# Tuning an antibody Fv against a DUF2383 domain-containing protein

The target is a DUF2383 domain-containing protein from Alcaligenaceae.

Target sequence: MNANDHRLVMTELDALKQQVVSTIQKFEAAGLTAMLKDDYVALHTLEHRIMEMHHAHACAVETEHLHGVAVHEPD

Starting Fv, numbered sequentially along each chain: VH: EVQLVQSGAEVKKPGESLKISCKGSGYTSTSHWTGWVRQMPGKGLEWMGVIYLGYSETRYSPSFQGQVTISADKSISTAYLQWSSLKASDTAMYYCARFVFGVNPKNLFKPKEVWGKGTTVTVSS VL: QSVLTQPPSASGTPGQRVTISCSGSSSDIENSYIYWYQQLPGTAPKLFIYRLLFRPSGVPDRFSGSKSGTSASLAISGLRSEDEADYYCAAYDSNTYRSVFGTGTKVTVL

Here is the predicted structure of the unmutated complex.
Amino acid sequence: MNANDHRLVMTELDALKQQVVSTIQKFEAAGLTAMLKDDYVALHTLEHRIMEMHHAHACAVETEHLHGVAVHEPD
Amino acid sequence: EVQLVQSGAEVKKPGESLKISCKGSGYTSTSHWTGWVRQMPGKGLEWMGVIYLGYSETRYSPSFQGQVTISADKSISTAYLQWSSLKASDTAMYYCARFVFGVNPKNLFKPKEVWGKGTTVTVSS
Amino acid sequence: QSVLTQPPSASGTPGQRVTISCSGSSSDIENSYIYWYQQLPGTAPKLFIYRLLFRPSGVPDRFSGSKSGTSASLAISGLRSEDEADYYCAAYDSNTYRSVFGTGTKVTVL
Repeated sequence: MNANDHRLVMTELDALKQQVVSTIQKFEAAGLTAMLKDDYVALHTLEHRIMEMHHAHACAVETEHLHGVAVHEPD
Repeated sequence: EVQLVQSGAEVKKPGESLKISCKGSGYTSTSHWTGWVRQMPGKGLEWMGVIYLGYSETRYSPSFQGQVTISADKSISTAYLQWSSLKASDTAMYYCARFVFGVNPKNLFKPKEVWGKGTTVTVSS
Repeated sequence: QSVLTQPPSASGTPGQRVTISCSGSSSDIENSYIYWYQQLPGTAPKLFIYRLLFRPSGVPDRFSGSKSGTSASLAISGLRSEDEADYYCAAYDSNTYRSVFGTGTKVTVL
């Protein structure tokens, strides 16, 4: 992938993250965080995963090396 | 037992450069945001910016964009805050913190935000 | 223009409920996660409320956060002398990874 391809993916990931964050905040406003705790946790998990993908593409843009897409090792 | 150890107090003159550090211990992960907070004497907290150690990605407050440089050396779990030319108005306490936003879901209900004890920077003629 | 305004002070007697407001634009509050910090004199801030719902280990459940429109609030029920401190709200925008602190509120226990 060239740098423009990475930036395109980052733009789509930003849009997806905005939708996930909006959904989390709707859960909070509706008082659903305890009743739907597993779904609430899953939404936060998804937000974190999107952030990791975005960071990996940002890194690929900066390096311009052909090393493989770095799989960020989770803690 | 996770700790952030900040570098010692600094006394500087206007125009001098400075680089202060924030070293993490008790963990090896780079999947977190580390950032800097200014508190001028008798004033409130000011969020300066953050770096994601895994990818060295930075974000700055608009008030601090172009005024400081935030960097990291992930091999030693250390973040840095740097000025190329200090001003008297840079006199403040500077805290570093490992922020919980963007935290791994395993820790969502038990967030562990860690703060350093602060580095006092005094800039005077 | 991200400005989170808090009252400069708030006070109560032991056992009372104290509420601290945090006001901003709709984009600063509605689209952000809200955090609350306690700062004791001479010490680093300590996170008390994370993402509206979560209290770190060691933070009493008498501290609670809420959000409505362009305002967020920290409530301290059963006020105790050890609650005398400075309190800061913060708004975190998960899309940009940027935060802003509120102006701070000094809580006094009478």

Every structure and outcome here is a computed prediction, and no binding has been measured.

## CDR-H2, CDR-L3 and CDR-H3 along the target helices

The first mutant combines heavy-chain E57L with light-chain N95Q. Glu57, in CDR-H2, hydrogen-bonds to target His55, while Asn95, in CDR-L3, only grazes target Asp14, Lys17 and Gln18. Predicted affinity is about unchanged, so the starting design stays.

Leu57 packs against target His55 and Ala58, and Gln95 bonds to the backbone of target Asp14 and rests on Gln18. Light-chain Ser94, however, loses its hydrogen bond to target Glu47, so gains and losses may cancel.

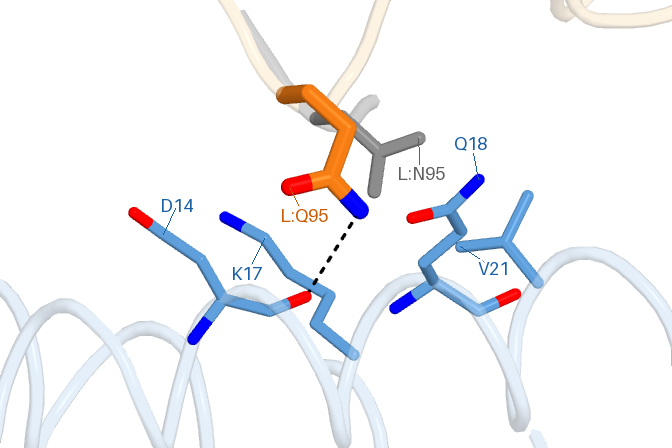
Light-chain N95Q near target Asp14, Lys17 and Gln18, with the old side chain gray, the new one orange and target residues blue. These views use one predicted model apiece and draw its polar contacts as dashes; some don't hold up in repeat predictions, and the text doesn't count them.

Light-chain Y97F removes the hydroxyl from a CDR-L3 tyrosine that hydrogen-bonds to target Lys17 and lies against Met51 and His55. It scores about level with the starting design and is not kept.

Phe97 merely brushes target Lys17, and the Fv shifts. Heavy-chain Pro105 leaves target Thr45 and His48, while heavy-chain Tyr55 and Lys74 reach target Glu62, the lysine through a salt bridge. These new contacts probably offset the lost ones.

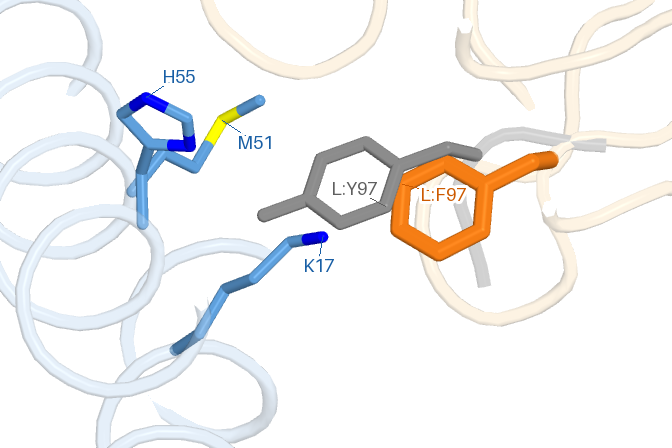
Light-chain Y97F with target Lys17, Met51 and His55.

The same light-chain Y97F is next paired with heavy-chain N104T, at a CDR-H3 residue in faint contact with target His48. The prediction is again roughly a tie, and neither mutation is retained. This mutant cannot be placed reliably on the target, so contacts offer no explanation.

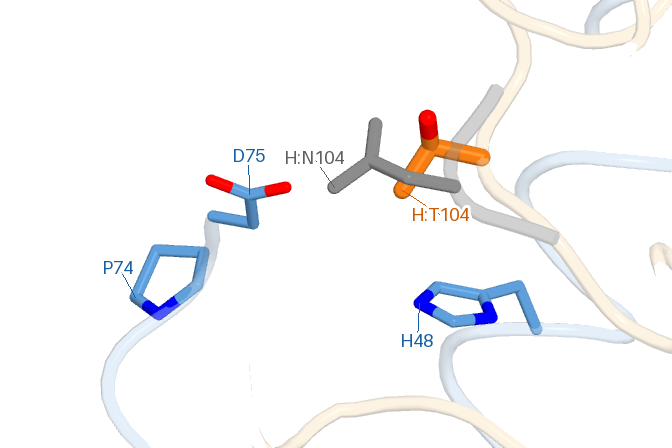
Heavy-chain N104T laid onto the earlier design's pose, near target His48, Pro74 and Asp75.

## Around target Gln25 and Glu47

Heavy-chain K110L changes a CDR-H3 residue with no lasting target contact, and the accompanying light-chain N31R changes a CDR-L1 residue that just reaches target Gln25. Predicted affinity rises sharply, and this becomes the best design so far.

Arg31 makes a backbone hydrogen bond to target Gln25 as light-chain Glu30 loses its own. The pose shifts, and heavy-chain Val103 replaces heavy-chain Leu108 against target His44, while Leu110 makes no stable contact. The benefit may come from reseating the Fv, but neither mutation can be credited alone.

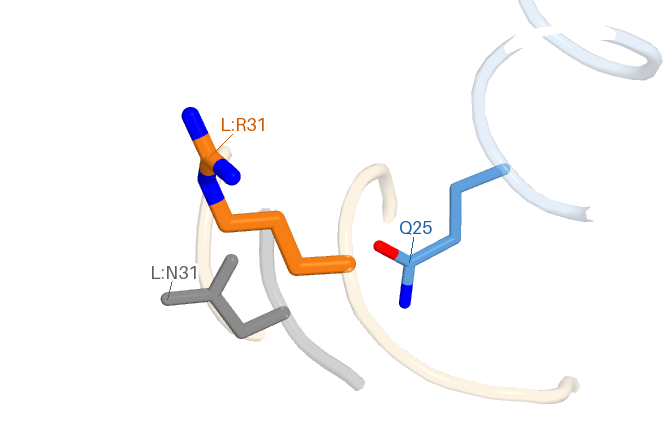
Light-chain N31R beside target Gln25.

Light-chain R51K alters a CDR-L2 arginine that lies against target His44, hydrogen-bonds to it and forms a salt bridge with Glu47. The mutant scores far below the best design so far.

No dependable pose emerges. Since lysine preserves the positive charge, the site probably needs more than charge: arginine's flat guanidinium group can rest on a ring while donating hydrogen bonds in several directions.

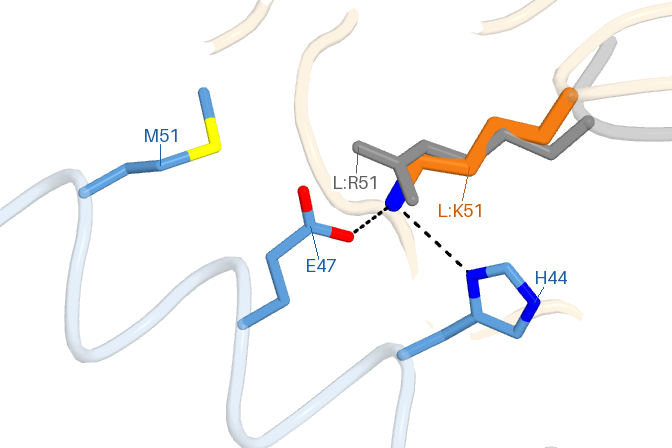
Light-chain R51K with target His44, Glu47 and Met51.

Heavy-chain G54V comes together with light-chain S94T. Gly54, in CDR-H2, skims target Glu62, while Ser94, in CDR-L3, makes a backbone hydrogen bond to target Lys17 and also bonds to Glu47. The pair is expected to reduce affinity greatly and is dropped.

The binding mode is uncertain. Both mutations put a branched side chain in place of a small residue, so crowding or backbone strain at either site is plausible.

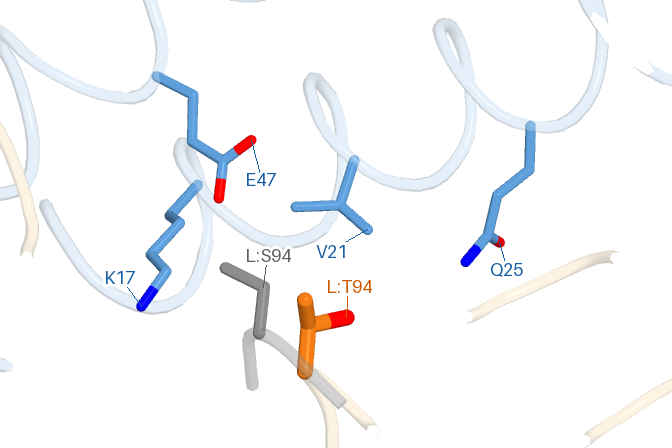
Light-chain S94T laid onto the earlier design's pose, with target Lys17, Val21, Gln25 and Glu47.

## The two ends of the interface

Light-chain L53Y replaces a CDR-L2 leucine that nestles against target Thr33 and Tyr40. The modelled interface deteriorates markedly, and leucine stays.

Tyr53 lies against target Glu28 and Ala29 instead, and the whole Fv moves. Heavy-chain Val103 loses target His44, and the CDR-H2 contacts rearrange. The larger ring probably fits poorly in the space that leucine fills.

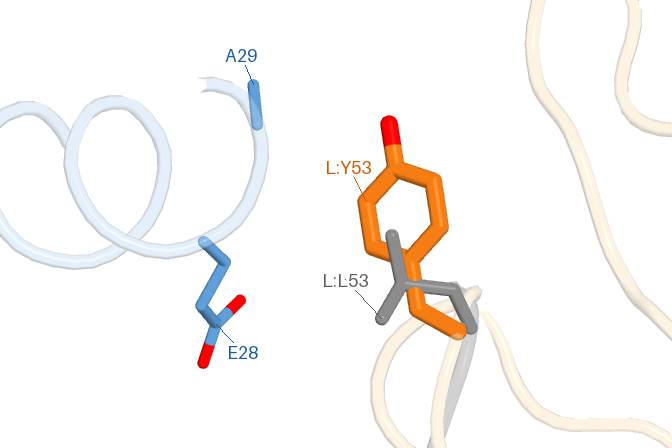
Light-chain L53Y near target Glu28 and Ala29, with the old binder laid onto the new pose.

The next mutant carries heavy-chain Y27P and G54Y. Tyr27, in CDR-H1, has no consistent target contact, and Gly54 sits at the fringe of target Glu62. It comes out far behind in the prediction.

Its placement is too uncertain to read contacts from. Proline could distort CDR-H1, but both mutants that replace Gly54 fare badly, which hints that glycine matters there. Neither tests it alone.

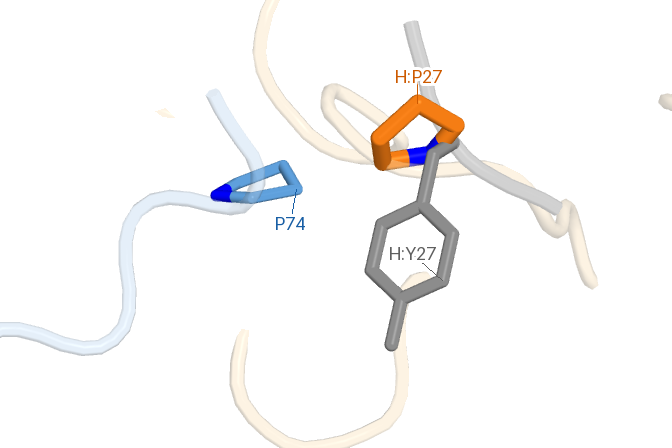
Heavy-chain Y27P laid onto the earlier design's pose, near target Pro74.

## CDR-H3 at the middle of the site

Heavy-chain V103F enlarges the CDR-H3 residue resting on target His44. The modelled interface improves, and Phe103 is carried forward.

The ring covers target Val41 as well as His44, and the residue gains a backbone hydrogen bond to His48. These target residues lie on successive turns of one helix face, which phenylalanine can probably span better than valine.

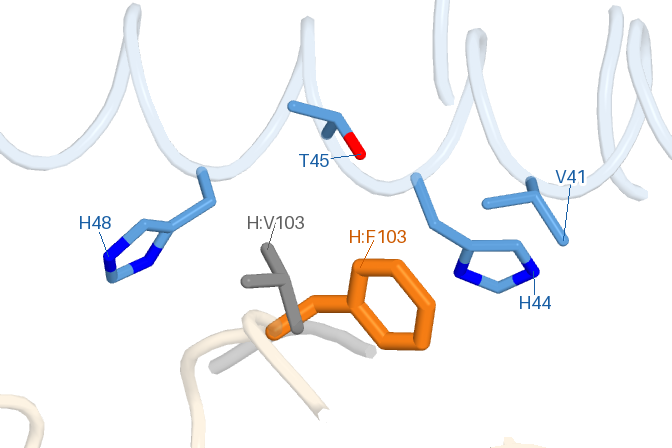
Heavy-chain V103F with target Val41, His44, Thr45 and His48.

## The patches around target His55 and Tyr40

Heavy-chain T28Y and Y52N are combined with light-chain Y92R. Thr28, in CDR-H1, has no regular partner on the target, Tyr52 in CDR-H2 leans on target His55, and Tyr92 in CDR-L3 grazes target Met51. Predicted affinity falls steeply, and the set is discarded.

None of the new residues holds a contact. Heavy-chain Thr30 reaches target His55, but light-chain Ser94 and Tyr97 lose their hydrogen bonds to target Glu47 and Lys17, respectively. Losing the Tyr52 ring is a plausible cause, though the other mutations may contribute.

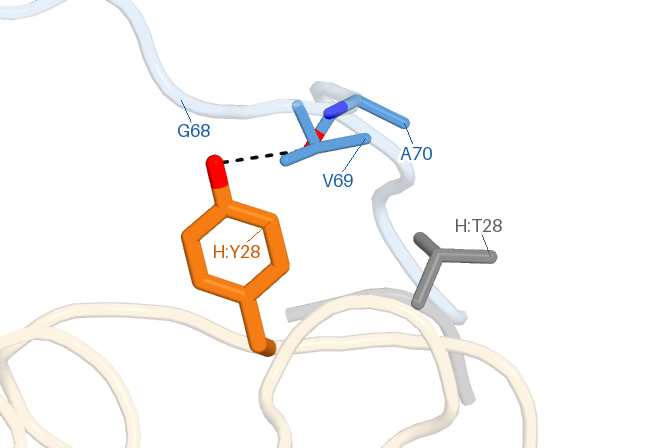
Heavy-chain T28Y near target Gly68, Val69 and Ala70, with the old binder laid onto the new pose.

Heavy-chain S29F, Y55N and L110K follow. Ser29, in CDR-H1, makes no stable contact, and Leu110 by now touches target His48. Tyr55, in CDR-H2, hydrogen-bonds to target His55 and lies across His55, Ala58, Cys59 and Glu62. The mutant scores far below the best design so far.

Phe29 and Lys110 do not engage the target, and Asn55 only brushes target Glu62. A new hydrogen bond from heavy-chain Tyr52 to target His55 apparently cannot replace the lost packing.

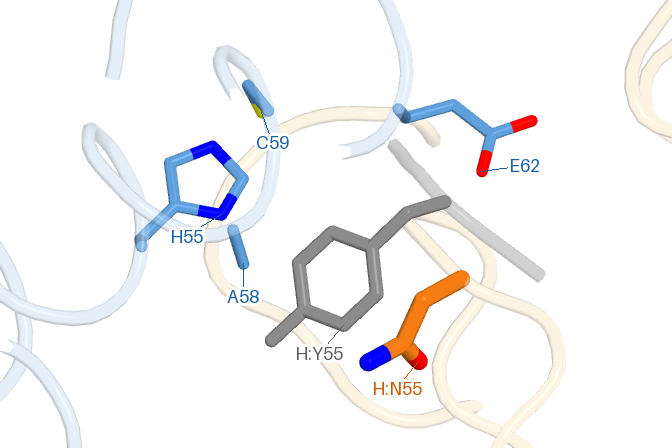
Heavy-chain Y55N with target His55, Ala58, Cys59 and Glu62.

Another mutant joins heavy-chain T34I in CDR-H1 and F109G in CDR-H3 to light-chain L53I. Neither Thr34 nor Phe109 has a persistent target contact at this stage, while Leu53 touches target Thr33 and Tyr40. The combination is expected to enhance affinity and becomes the best design so far.

Ile53 keeps only the contact with target Tyr40, and Ile34 and Gly109 add none, so the contacts do not explain the gain. A change in loop shape is possible, but no single mutation can take the credit.

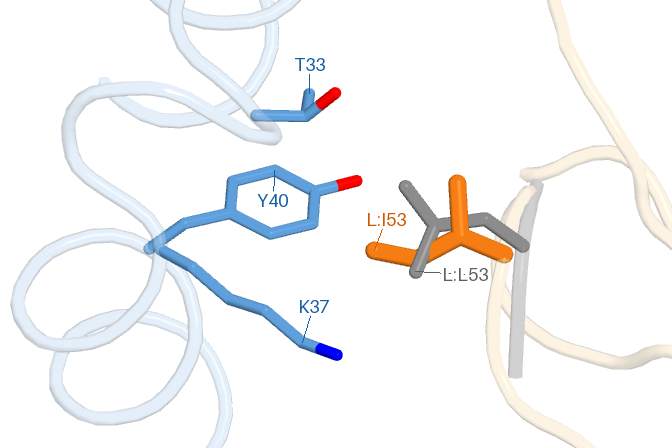
Light-chain L53I with target Thr33, Lys37 and Tyr40.

Heavy-chain Y55N now appears alone, removing the ring that stretches from target His55 to Glu62. Predicted affinity falls by a wide margin.

Asn55 has no lasting contact. Farther away, heavy-chain Phe103 loses target Thr45, and light-chain Tyr97 loses its bond to target Lys17. Asparagine can form hydrogen bonds, but it is probably too short to cover this helix surface as tyrosine does.

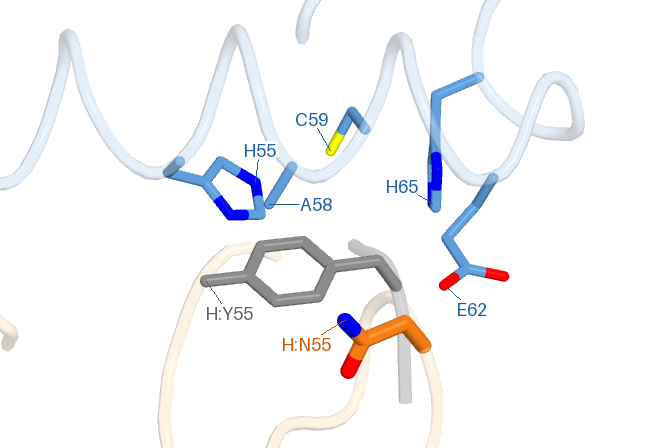
Heavy-chain Y55N with target His55, Ala58, Cys59, Glu62 and His65.

Heavy-chain Y55N is then combined with heavy-chain E57D and L108P, at positions that no longer contact the target consistently. This mutant lands far behind in the prediction.

Asn55 skims target Glu62, while Asp57 and Pro108 find no partner. In the shifted pose, heavy-chain Pro105 gains target Thr45 and His48, but heavy-chain Trp33 loses target His55 and light-chain Tyr97 loses target Met51. The missing tyrosine could be enough to explain the result.

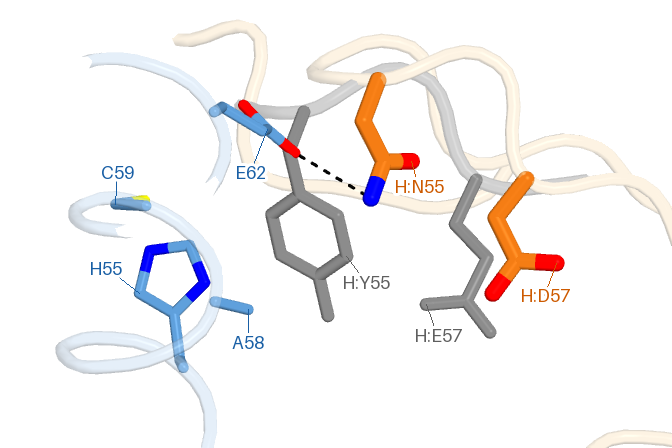
Heavy-chain Y55N and E57D with target His55, Ala58, Cys59 and Glu62.

The next pairing is heavy-chain Y55N with light-chain L52N, at a CDR-L2 leucine resting against target Glu28. It scores below the best design so far and is not kept.

Asn55 packs against target Glu62, and Asn52 hydrogen-bonds to target Glu28 and Tyr40. The setback is smaller than with Y55N alone, so an amide may suit these polar neighbours and partly compensate. L52N is not tested on its own.

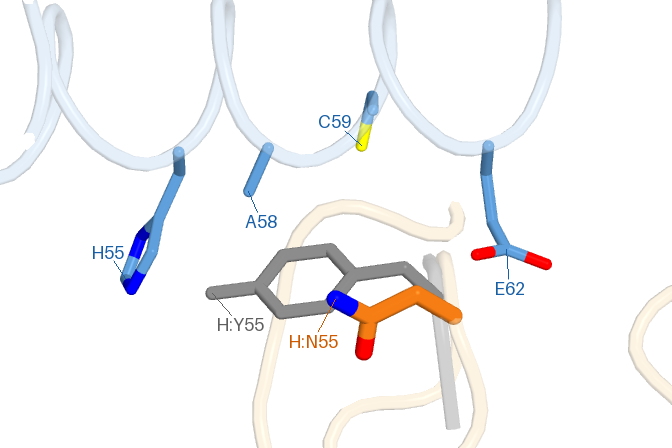
Heavy-chain Y55N beside target His55, Ala58, Cys59 and Glu62.

Heavy-chain Y55H is tried with light-chain I53F and F54V. Tyr55 covers the patch around target His55, Ile53 touches target Tyr40, and its CDR-L2 neighbour Phe54 spans target Tyr40, Val41 and His44. The modelled interface deteriorates severely, and none of the mutations is retained.

The new heavy-chain histidine preserves the tyrosine's contacts, and Phe53 touches target Tyr40 and His44. Val54 loses hold of the target, however, and heavy-chain Phe103 loses target Thr45 and His48. This suggests that the light-chain mutations are responsible, without proving histidine harmless.

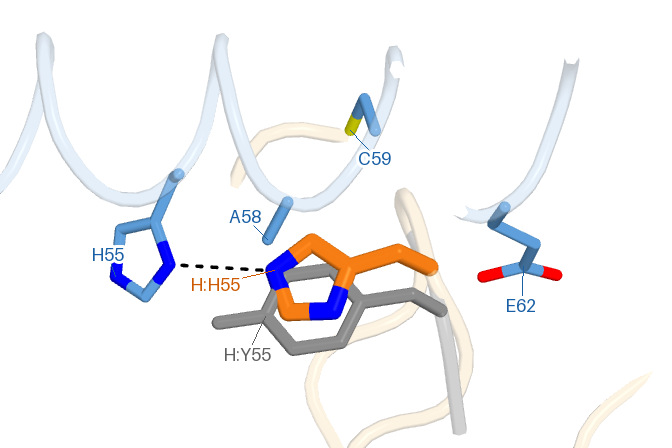
Heavy-chain Y55H with target His55, Ala58, Cys59 and Glu62.

## The light chain's polar contacts

Light-chain R31S, R51S and S94W change the residues that bond to target Gln25, to His44 and Glu47, and to Lys17 and Glu47, respectively. Together they are expected to reduce affinity greatly.

No trustworthy pose is found. Serine cannot reproduce the Arg51 salt bridge, and tryptophan may crowd the Ser94 site, but the effects cannot be separated.

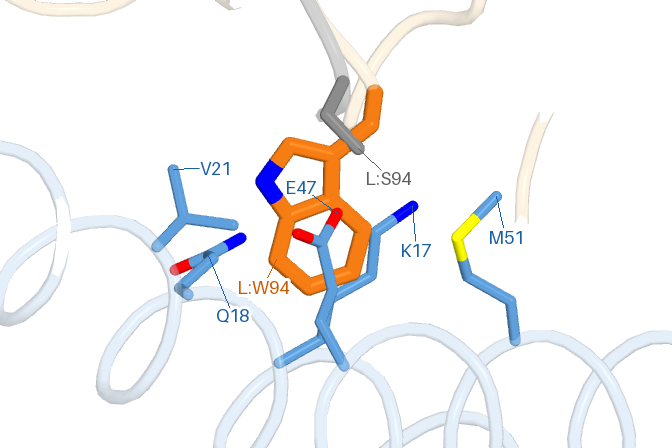
Light-chain S94W laid onto the earlier design's pose, with target Lys17, Gln18, Val21, Glu47 and Met51.

## The whole interface

The best design overall carries heavy-chain T34I, V103F, F109G and K110L with light-chain N31R and L53I. It scores far above the starting design, and its interface is predicted with confidence.

Final Fv: VH: EVQLVQSGAEVKKPGESLKISCKGSGYTSTSHWIGWVRQMPGKGLEWMGVIYLGYSETRYSPSFQGQVTISADKSISTAYLQWSSLKASDTAMYYCARFVFGFNPKNLGLPKEVWGKGTTVTVSS VL: QSVLTQPPSASGTPGQRVTISCSGSSSDIERSYIYWYQQLPGTAPKLFIYRLIFRPSGVPDRFSGSKSGTSASLAISGLRSEDEADYYCAAYDSNTYRSVFGTGTKVTVL

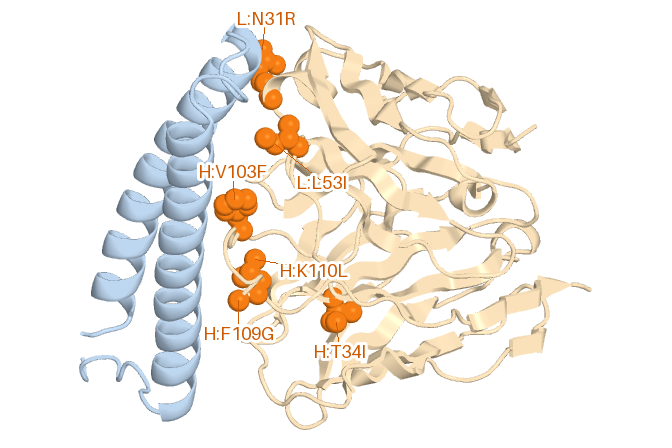
The final complex, with the target pale blue, the binder pale orange and side chains that differ from the start shown as orange spheres.

The predictions favor aromatic side chains laid along the target's helical surface from Tyr40 to Glu62. The clearest cases are heavy-chain Phe103, over target Val41, His44 and Thr45, and heavy-chain Tyr55, over target His55, Ala58, Cys59 and Glu62. Heavy-chain Tyr52 and light-chain Phe54 appear to help too, though that evidence comes from combined mutations.

Among the polar contacts, the predictions favor arginine at light-chain position 51, facing target His44 and Glu47. More tentatively, they support a small serine at light-chain position 94, and light-chain Arg31 together with heavy-chain Leu110. Beside target Tyr40, light-chain position 53 does best with an aliphatic leucine or isoleucine.

The predictions argue against shortening heavy-chain Tyr55 to asparagine, replacing light-chain Arg51 even with lysine, and placing an aromatic ring at light-chain position 53. Added bulk at heavy-chain Gly54 or light-chain Ser94 is probably also best avoided.